# A nanobody against a DUF4258 domain-containing protein

Our target is a DUF4258 domain-containing protein from Chloroflexota.

Target sequence: MGKVISFDESGKFDIYTLRTDVASGKRPLRVTSHAQVEAFKDGLLLADLHYVFEYGEVIEVYPDDQRGLLYSMLPEHNLPAHIVVEDTPREGIIVTAYIPDKGQWTANVRRKGSKGKKR

Starting nanobody, numbered sequentially along the chain: QVQLQESGGGLVQAGGSLRLSCAASGRTSSIFVTGWFRQAPGKEREFVAAITWIGGRTNYADSVKGRFTISRDNAKNTVYLQMNSLKPEDTAVYYCAALSRAGSGFNEIYWGQGTQVTVSS

Backbone model:
């Protein structure tokens, strides 16, 4: 199977628990400087990143890093967006964000062939 | 090319206000987002606020929400950052940034040279 790992298969990245903790105030959600710059380069606002965190689908999991890739269409922009989220005991972290490039992604969710450049 | 010129920085007492301006020139018709970042000594550059060129949609870092207001004057190709209730932790160099769509469809980001804001206690 390709580069998409279902949420059920990871065991090491639990977006549901992270979302619950962020919403209740148990853990903050931080956006890194890198993610802020990458988002700005693609015209994504901070509210867009929070939307993807809240409502996005987990489309890849990186268990060695405790990270997941989330995807959503942004209803206000009619644009797809990706964020990478790291799950740590003390906080959730948006580590990068971008609009998926059609040269690297099929249907915004399936990574093409060889590894695309990490943004 | 797009050129960005910041102005309005300076020294202000805690609780005071400043208004930053970012005037854009050159190929301004392709700009679709303008915003502000800041960098304090020894820290990474961080997002402050942004506004879309069409629709006027705004976004703010949590640390400034409720105190800072970003606005635009499209006729003057200028974006403003009104900074109220300033705190010493707002001390930083503030950079204007603009996102432009090139004729090829690729986005390009342009940075101003920065303006110093210093908030004394």
């Amino acid at each position: 199977m390709g580069k998409v790992i279902s949420f059920d298969e990871s065991g090491k990245f639990d977006i549901y628990t992270l979302r619950t903790d962020v919403a209740s105030g148990k853990r903050p959600l931080r956006v890194t400087s890198h993610a802020q710059v990458e988002a700005f380069k693609d015209g994504l606002l901070l509210a867009d990143l929070h939307y993807v965190f809240e409502y996005g689908e987990v489309i890849e999991v990186y268990p060695d890093d405790q990270r997941g890739l989330l995807y959503s269409m942004l209803p206000e922009h009619n644009l797809p967006a990706h964020i990478v989220v790291e799950d740590t005991p003390r906080e959730g972290i948006i580590v990068t964000a971008y609009i998926p490039d059609k040269g690297q992604w099929t249907a915004n969710v399936r990574r093409k062939g060889s590894k695309g450049k990490k943004r | 090319q797009v050129q960005l010129q910041e102005s309005g920085g300076g020294l202000v007492q805690a609780g005071g206000s400043l208004r930053l301006s970012c005037a854009a020139s050159g190929r301004t018709s392709s700009i679709f987002v303008t915003g502000w970042f800041r960098q304090a000594p020894g820290k990474e550059r961080e997002f402050v606020a942004a506004i879309t060129w069409i629709g006027g949609r705004t976004n703010y870092a949590d640390s400034v929400k409720g105190r800072f207001t970003i606005s635009r004057d499209n006729a003057k190709n200028t974006v403003y950052l009104q900074m109220n209730s300033l705190k010493p932790e707002d001390t930083a160099v503030y950079y204007c940034a603009a996102l432009s769509r090139a004729g090829s469809g690729f986005n390009e980001i342009y940075w101003g040279q920065g303006t110093q804001v210093t908030v004394s206690s």

All the structures and binding effects we discuss come from computer prediction, not from experiments.

## The CDRs along target residues 40 to 47

We begin with V33T in CDR1, plus L99P and I109A in CDR3. All three original side chains rest on the target's Phe40, with Leu99 and Ile109 also reaching its Lys41, and Leu99 its Asp42. Predicted affinity decreases. The variant cannot be placed reliably, perhaps because it gives up so much nonpolar surface around one aromatic ring.

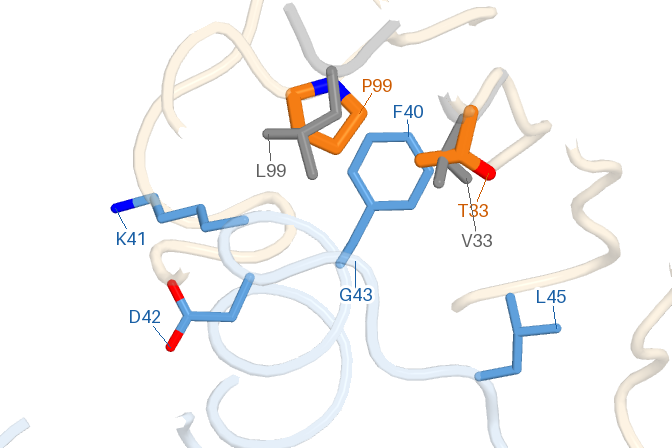
L99P and V33T on the earlier pose near target Phe40, Lys41 and Asp42, with old side chains gray, new ones orange and target residues blue. Here and below, any dashes link polar atoms that lie close in one sampled model; a bond that most other predictions lack is treated as absent in the text.

Now take R57V and T58I in CDR2. The binder's Arg57 forms a salt bridge with target Glu76 and a hydrogen bond with target His77, while Thr58 grazes target Leu45. The pair is predicted to be neutral, so we keep the starting design. Neither new residue holds a steady contact, and the binder's Asn59 slips off target Leu46. The salt bridge appears dispensable.

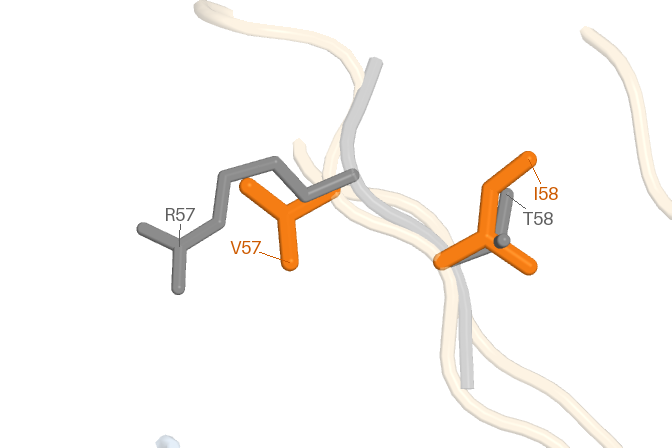
R57V and T58I, with the old binder laid onto the new pose and no target residue near enough to draw.

Staying in CDR2, we try A50I and N59F. Ala50 lightly touches target Phe40 and Leu45; Asn59 lies along target residues 45 to 47 and hydrogen-bonds to the backbone of Ala47. Predicted binding is weaker, and the pose is uncertain. Phenylalanine cannot make that bond, and the added bulk may not fit.

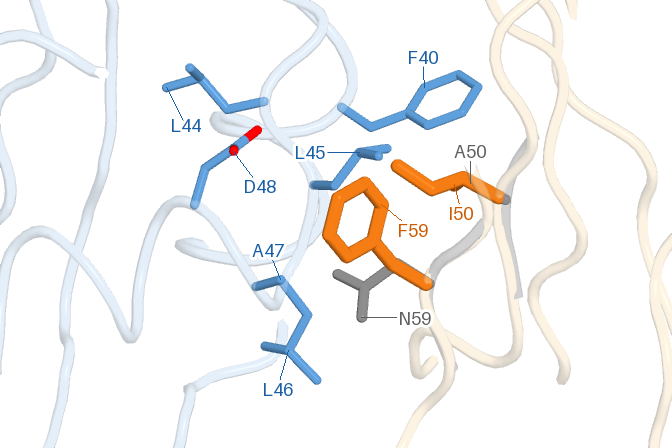
N59F and A50I on the earlier pose, beside target Phe40, Leu45, Leu46 and Ala47.

The next variant combines T58S, A97I and L99P. Thr58 skims target Leu45, Ala97 sits against target Phe40, and Leu99 spans target residues 40 to 42. Predicted affinity is about unchanged, and the current lead stays. With no dependable pose, we have no contacts to explain this.

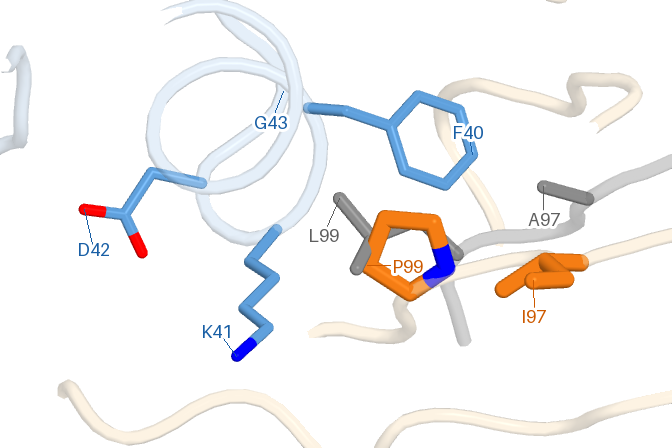
L99P and A97I near target Phe40, Lys41 and Asp42.

What about G35P with L99D? Gly35 in CDR1 just reaches target Phe40, and Leu99 again covers target residues 40 to 42. The combination is predicted to impair binding, and no clear pose emerges. Aspartate could be repelled by target Asp42, or proline could distort the strand that carries it.

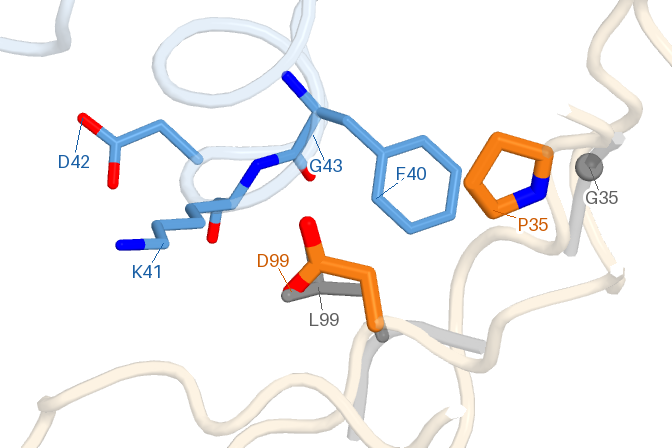
L99D and G35P on the earlier pose, near target Phe40 and Asp42.

T58V and N59L replace two polar residues, one brushing target Leu45 and the other bonded to the backbone of target Ala47. Predicted affinity falls, with no trustworthy pose. Leucine is close to asparagine in size but lacks its amide, so a lost hydrogen bond is a plausible cause.

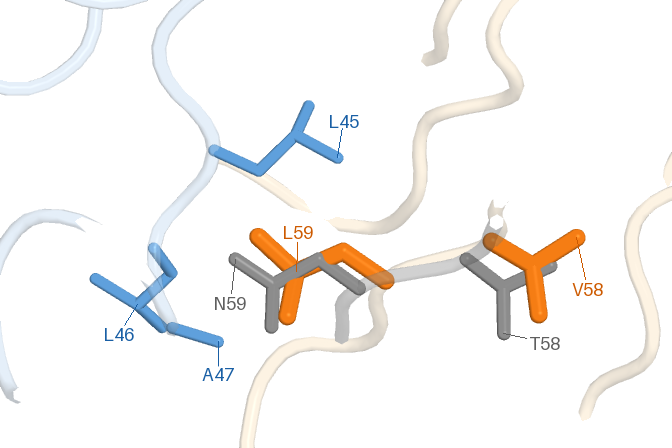
N59L and T58V beside target Leu45, Leu46 and Ala47.

## Around the target's Phe40

We turn to V33F and I109F. Val33 touches only target Phe40, while Ile109 touches both Phe40 and Lys41. Predicted affinity increases sharply, and this variant becomes the current lead. The binder's Phe33 now extends across target Phe40, Gly43 and Leu45, and Phe109 keeps the contacts isoleucine had. Elsewhere in the binder, Asn59 gains a hydrogen bond to the backbone of target Leu46, and Leu99 leaves target Phe40. Broader coverage of a nonpolar patch probably helps, though we cannot divide the credit between the two rings.

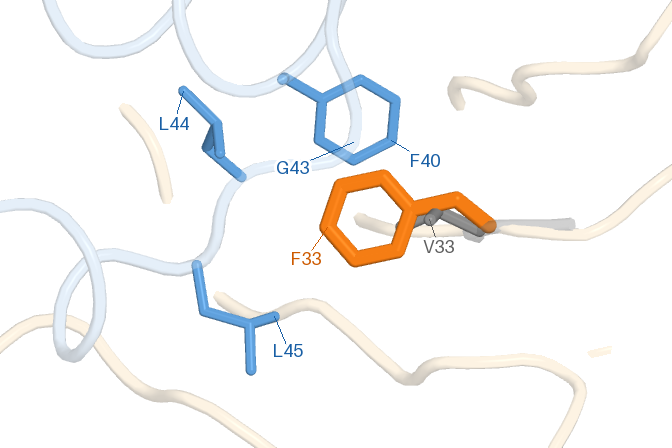
V33F beside target Phe40, Gly43 and Leu45.

On this background come F33T, S100R and N107P. Phe33 covers the patch we just saw, Ser100 has no lasting contact, and Asn107 grazes target Lys41 and Asp42. Predicted binding is much weaker, and the pose is unresolved. Threonine is probably too short to replace the ring, and proline may also reshape CDR3.

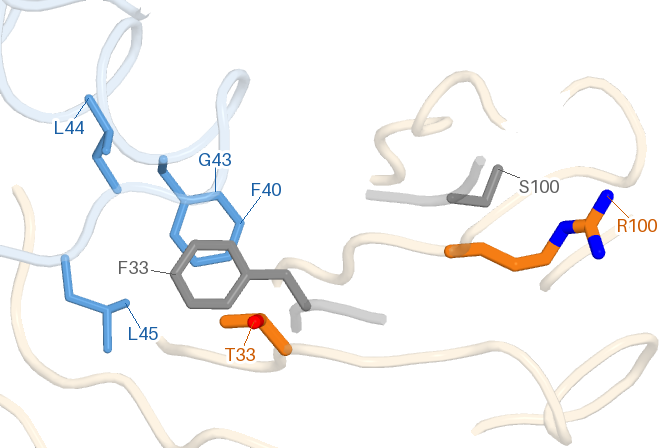
F33T and S100R, with target Phe40, Gly43 and Leu45.

Consider T34R, N59A and F109A. Thr34 hardly reaches target Phe40, Asn59 lies on target Leu45 and bonds to the Leu46 backbone, and Phe109 meets target Phe40 and Lys41. Predicted affinity drops steeply. There is no reliable pose to inspect, but the two alanines remove a bonding group and a packing surface at once.

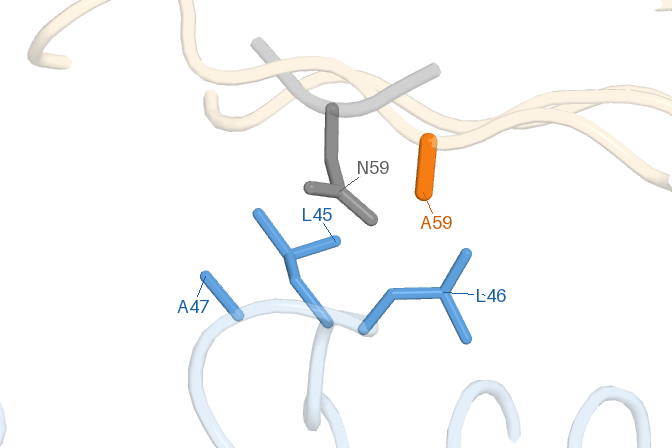
N59A beside target Leu45, Leu46 and Ala47.

L99W and F109D both alter CDR3, where Leu99 rests on target Lys41 and Asp42, and Phe109 on target Phe40 and Lys41. The pair is predicted to be strongly deleterious, leaving the pose in doubt. A carboxylate is a poor partner for an aromatic face, and tryptophan may crowd the site.

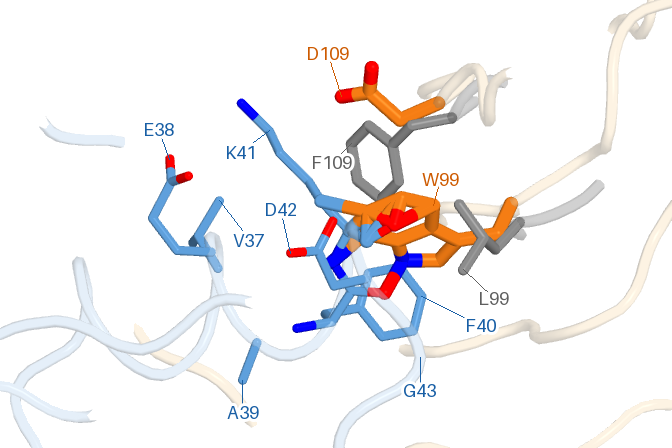
L99W and F109D near target Phe40, Lys41 and Asp42.

## The CDR1 and CDR3 loops

S30G in CDR1 and F106S in CDR3 change two residues that make no steady contact with the target. Predicted binding is stronger, and both mutations join the current lead. The new residues also stay clear of the target, so contacts do not explain the gain. An effect on loop shape is possible.

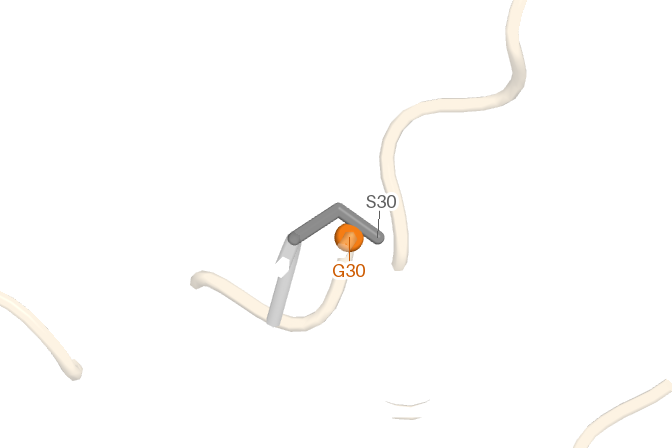
S30G, with no target residue close enough to show.

We revisit L99W, this time with F109A. As before, Leu99 touches target Lys41 and Asp42, and Phe109 touches target Phe40 and Lys41. Predicted affinity falls a long way, and the binder has no well-defined placement. No charge is introduced here, which points to lost packing at 109, excess bulk at 99, or both.

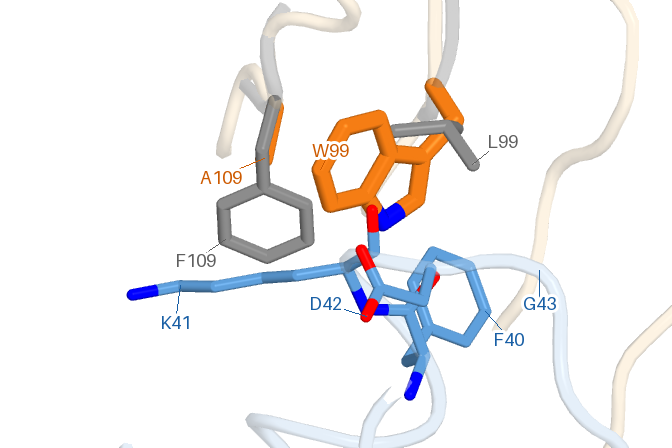
L99W and F109A on the earlier pose, near target Phe40, Lys41 and Asp42.

Next are F33S and A97M. Both original residues contact target Phe40, and Phe33 also covers target Gly43 and Leu45. These mutations are predicted to impair binding severely. The pose is unreliable, but serine would likely leave the patch uncovered, and methionine may overfill the space alanine occupied.

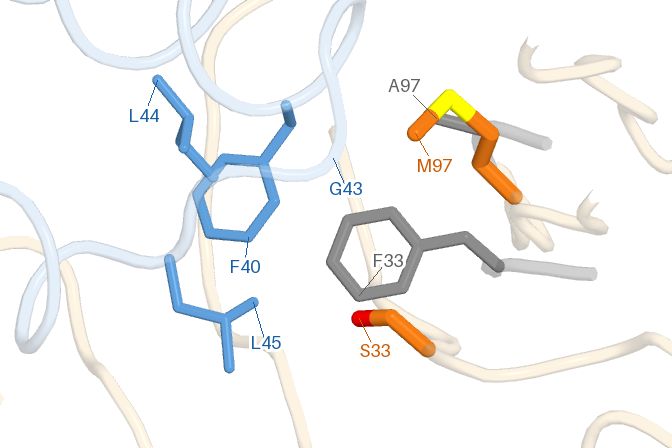
F33S and A97M beside target Phe40, Gly43 and Leu45.

With F33P and N107Y, we replace that same ring along with an asparagine that skims target Lys41 and Asp42. Predicted affinity decreases greatly, and no convincing pose is found. Proline lacks phenylalanine's reach and constrains the backbone, though the tyrosine could contribute too.

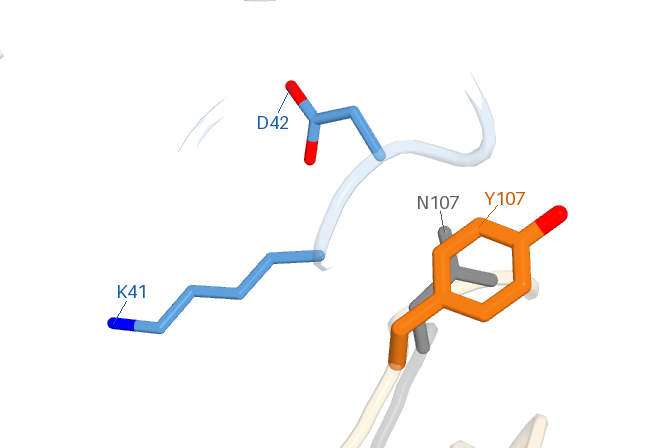
N107Y beside target Lys41 and Asp42.

F33Y and T34F change neighbors in CDR1, one spanning target Phe40, Gly43 and Leu45, the other only brushing Phe40. Predicted binding is weaker. Tyr33 keeps all three contacts and Phe34 remains peripheral, but the binder's Phe37 loses target Gln36, Asn59 loses its backbone hydrogen bond, and Leu99 loses target Asp42. The hydroxyl or the extra ring may shift how the binder sits.

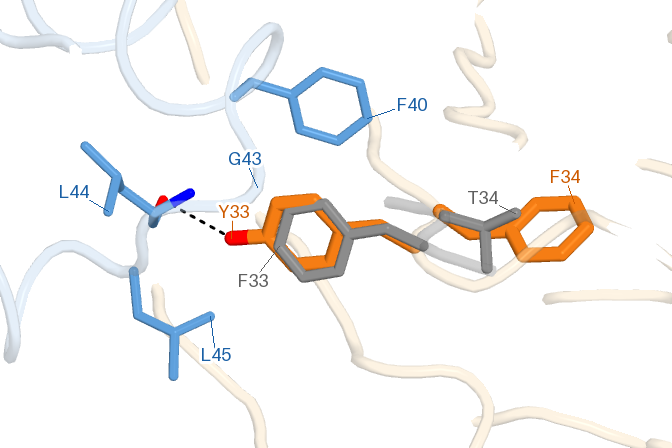
F33Y and T34F beside target Phe40, Gly43 and Leu45.

## Facing the target's Lys41 and Asp42

Now we combine R57I, L99T and F109L. In the current lead, Arg57 only grazes target Leu45, Glu76 and His77. Leu99 rests on target Lys41 and Asp42, and Phe109 on target Phe40 and Lys41. Predicted affinity rises, and we carry all three mutations forward.

Thr99 hydrogen-bonds to the backbone of target Phe40 while still touching Lys41. Leu109 stays on target Phe40, and Ile57 just brushes target Leu45. The binder's Asn107 now settles against target Lys41 and hydrogen-bonds to Asp42. Smaller side chains may let CDR3 come close enough for these polar contacts, although no mutation is tested alone.

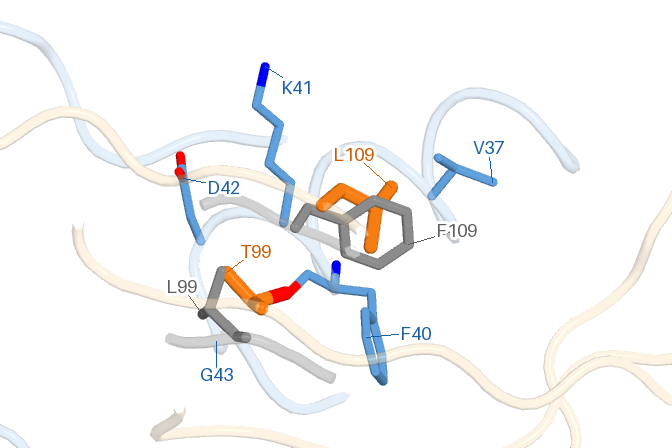
L99T and F109L near target Phe40, Lys41 and Asp42.

From there we try A50S, T99I and L109V. Ala50 and Leu109 both lie against target Phe40, and Thr99 bonds to its backbone. Predicted binding is far weaker. Ile99 and Val109 each touch target Phe40 and Lys41, but isoleucine has no hydroxyl for the bond, and Ser50 makes only glancing contact. The binder's Asn59 and Asn107 also lose their hydrogen bonds to target Leu46 and Asp42. Nonpolar contact apparently does not make up for this polar network.

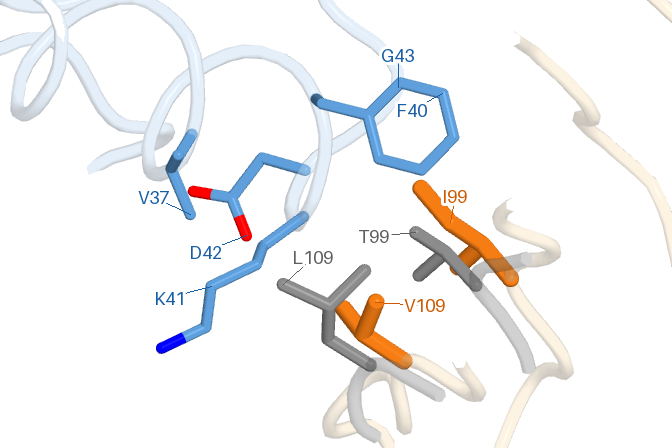
T99I and L109V near target Phe40, Lys41 and Asp42.

Another variant joins T99I with F32H and G35S in CDR1. Phe32 leans on target Asp42, Gly35 is marginally in touch with target Phe40, and Thr99 holds the Phe40 backbone. The set is predicted to be highly deleterious, and the pose is uncertain. Losing the threonine hydroxyl is again a suspect, though the CDR1 mutations may share the responsibility.

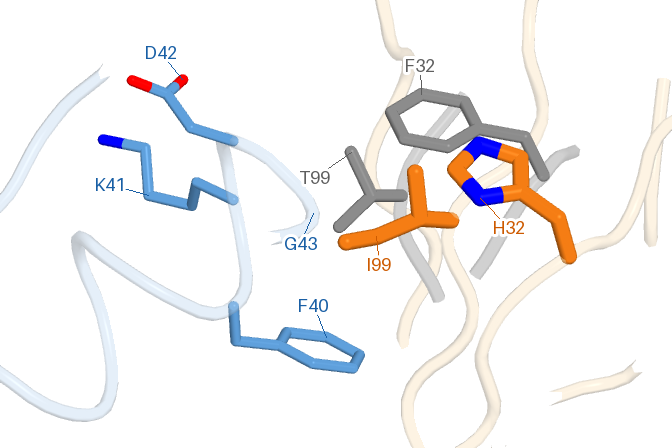
T99I and F32H near target Phe40, Lys41 and Asp42.

## The whole interface

The best design overall carries S30G, V33F, R57I, L99T, F106S and I109L. Its predicted binding is much stronger than that of the starting nanobody, and its interface is modelled with confidence.

Final sequence: QVQLQESGGGLVQAGGSLRLSCAASGRTSGIFFTGWFRQAPGKEREFVAAITWIGGITNYADSVKGRFTISRDNAKNTVYLQMNSLKPEDTAVYYCAATSRAGSGSNELYWGQGTQVTVSS

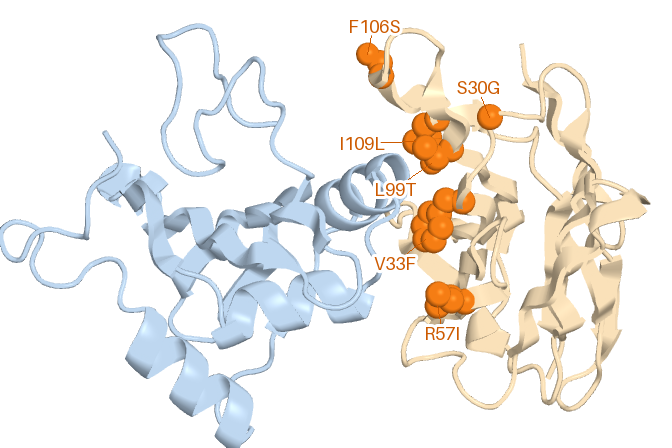
The final complex, with the target pale blue, the binder pale orange and side chains that differ from the start shown as orange spheres.

So what does this target want? The predictions favor a nonpolar enclosure for its helical Phe40, built from the binder's Phe33, Phe37, Phe47, Ala50, Ala97 and Leu109. They favor phenylalanine at 33, which also reaches the target's loop at Gly43 and Leu45, and a sizeable hydrophobic residue such as leucine or phenylalanine at 109. The binder's framework, never mutated here, holds target Ser33, Gln36 and Val37 through Phe37, Glu44, Arg45, Phe47 and Trp111.

Around that core, the predictions favor compact hydrogen-bonding side chains: Asn59 for the backbone of target Leu46, Thr99 for the backbone of target Phe40, and Asn107 for target Lys41 and Asp42, with Phe32 also resting on Asp42. The early salt bridge from position 57 seems unnecessary.

They disfavor small residues at 33, alanine or aspartate at 109, replacing Asn59, and trading Thr99 for isoleucine. Every mutation was made in combination, so these preferences are inferences from patterns across the variants.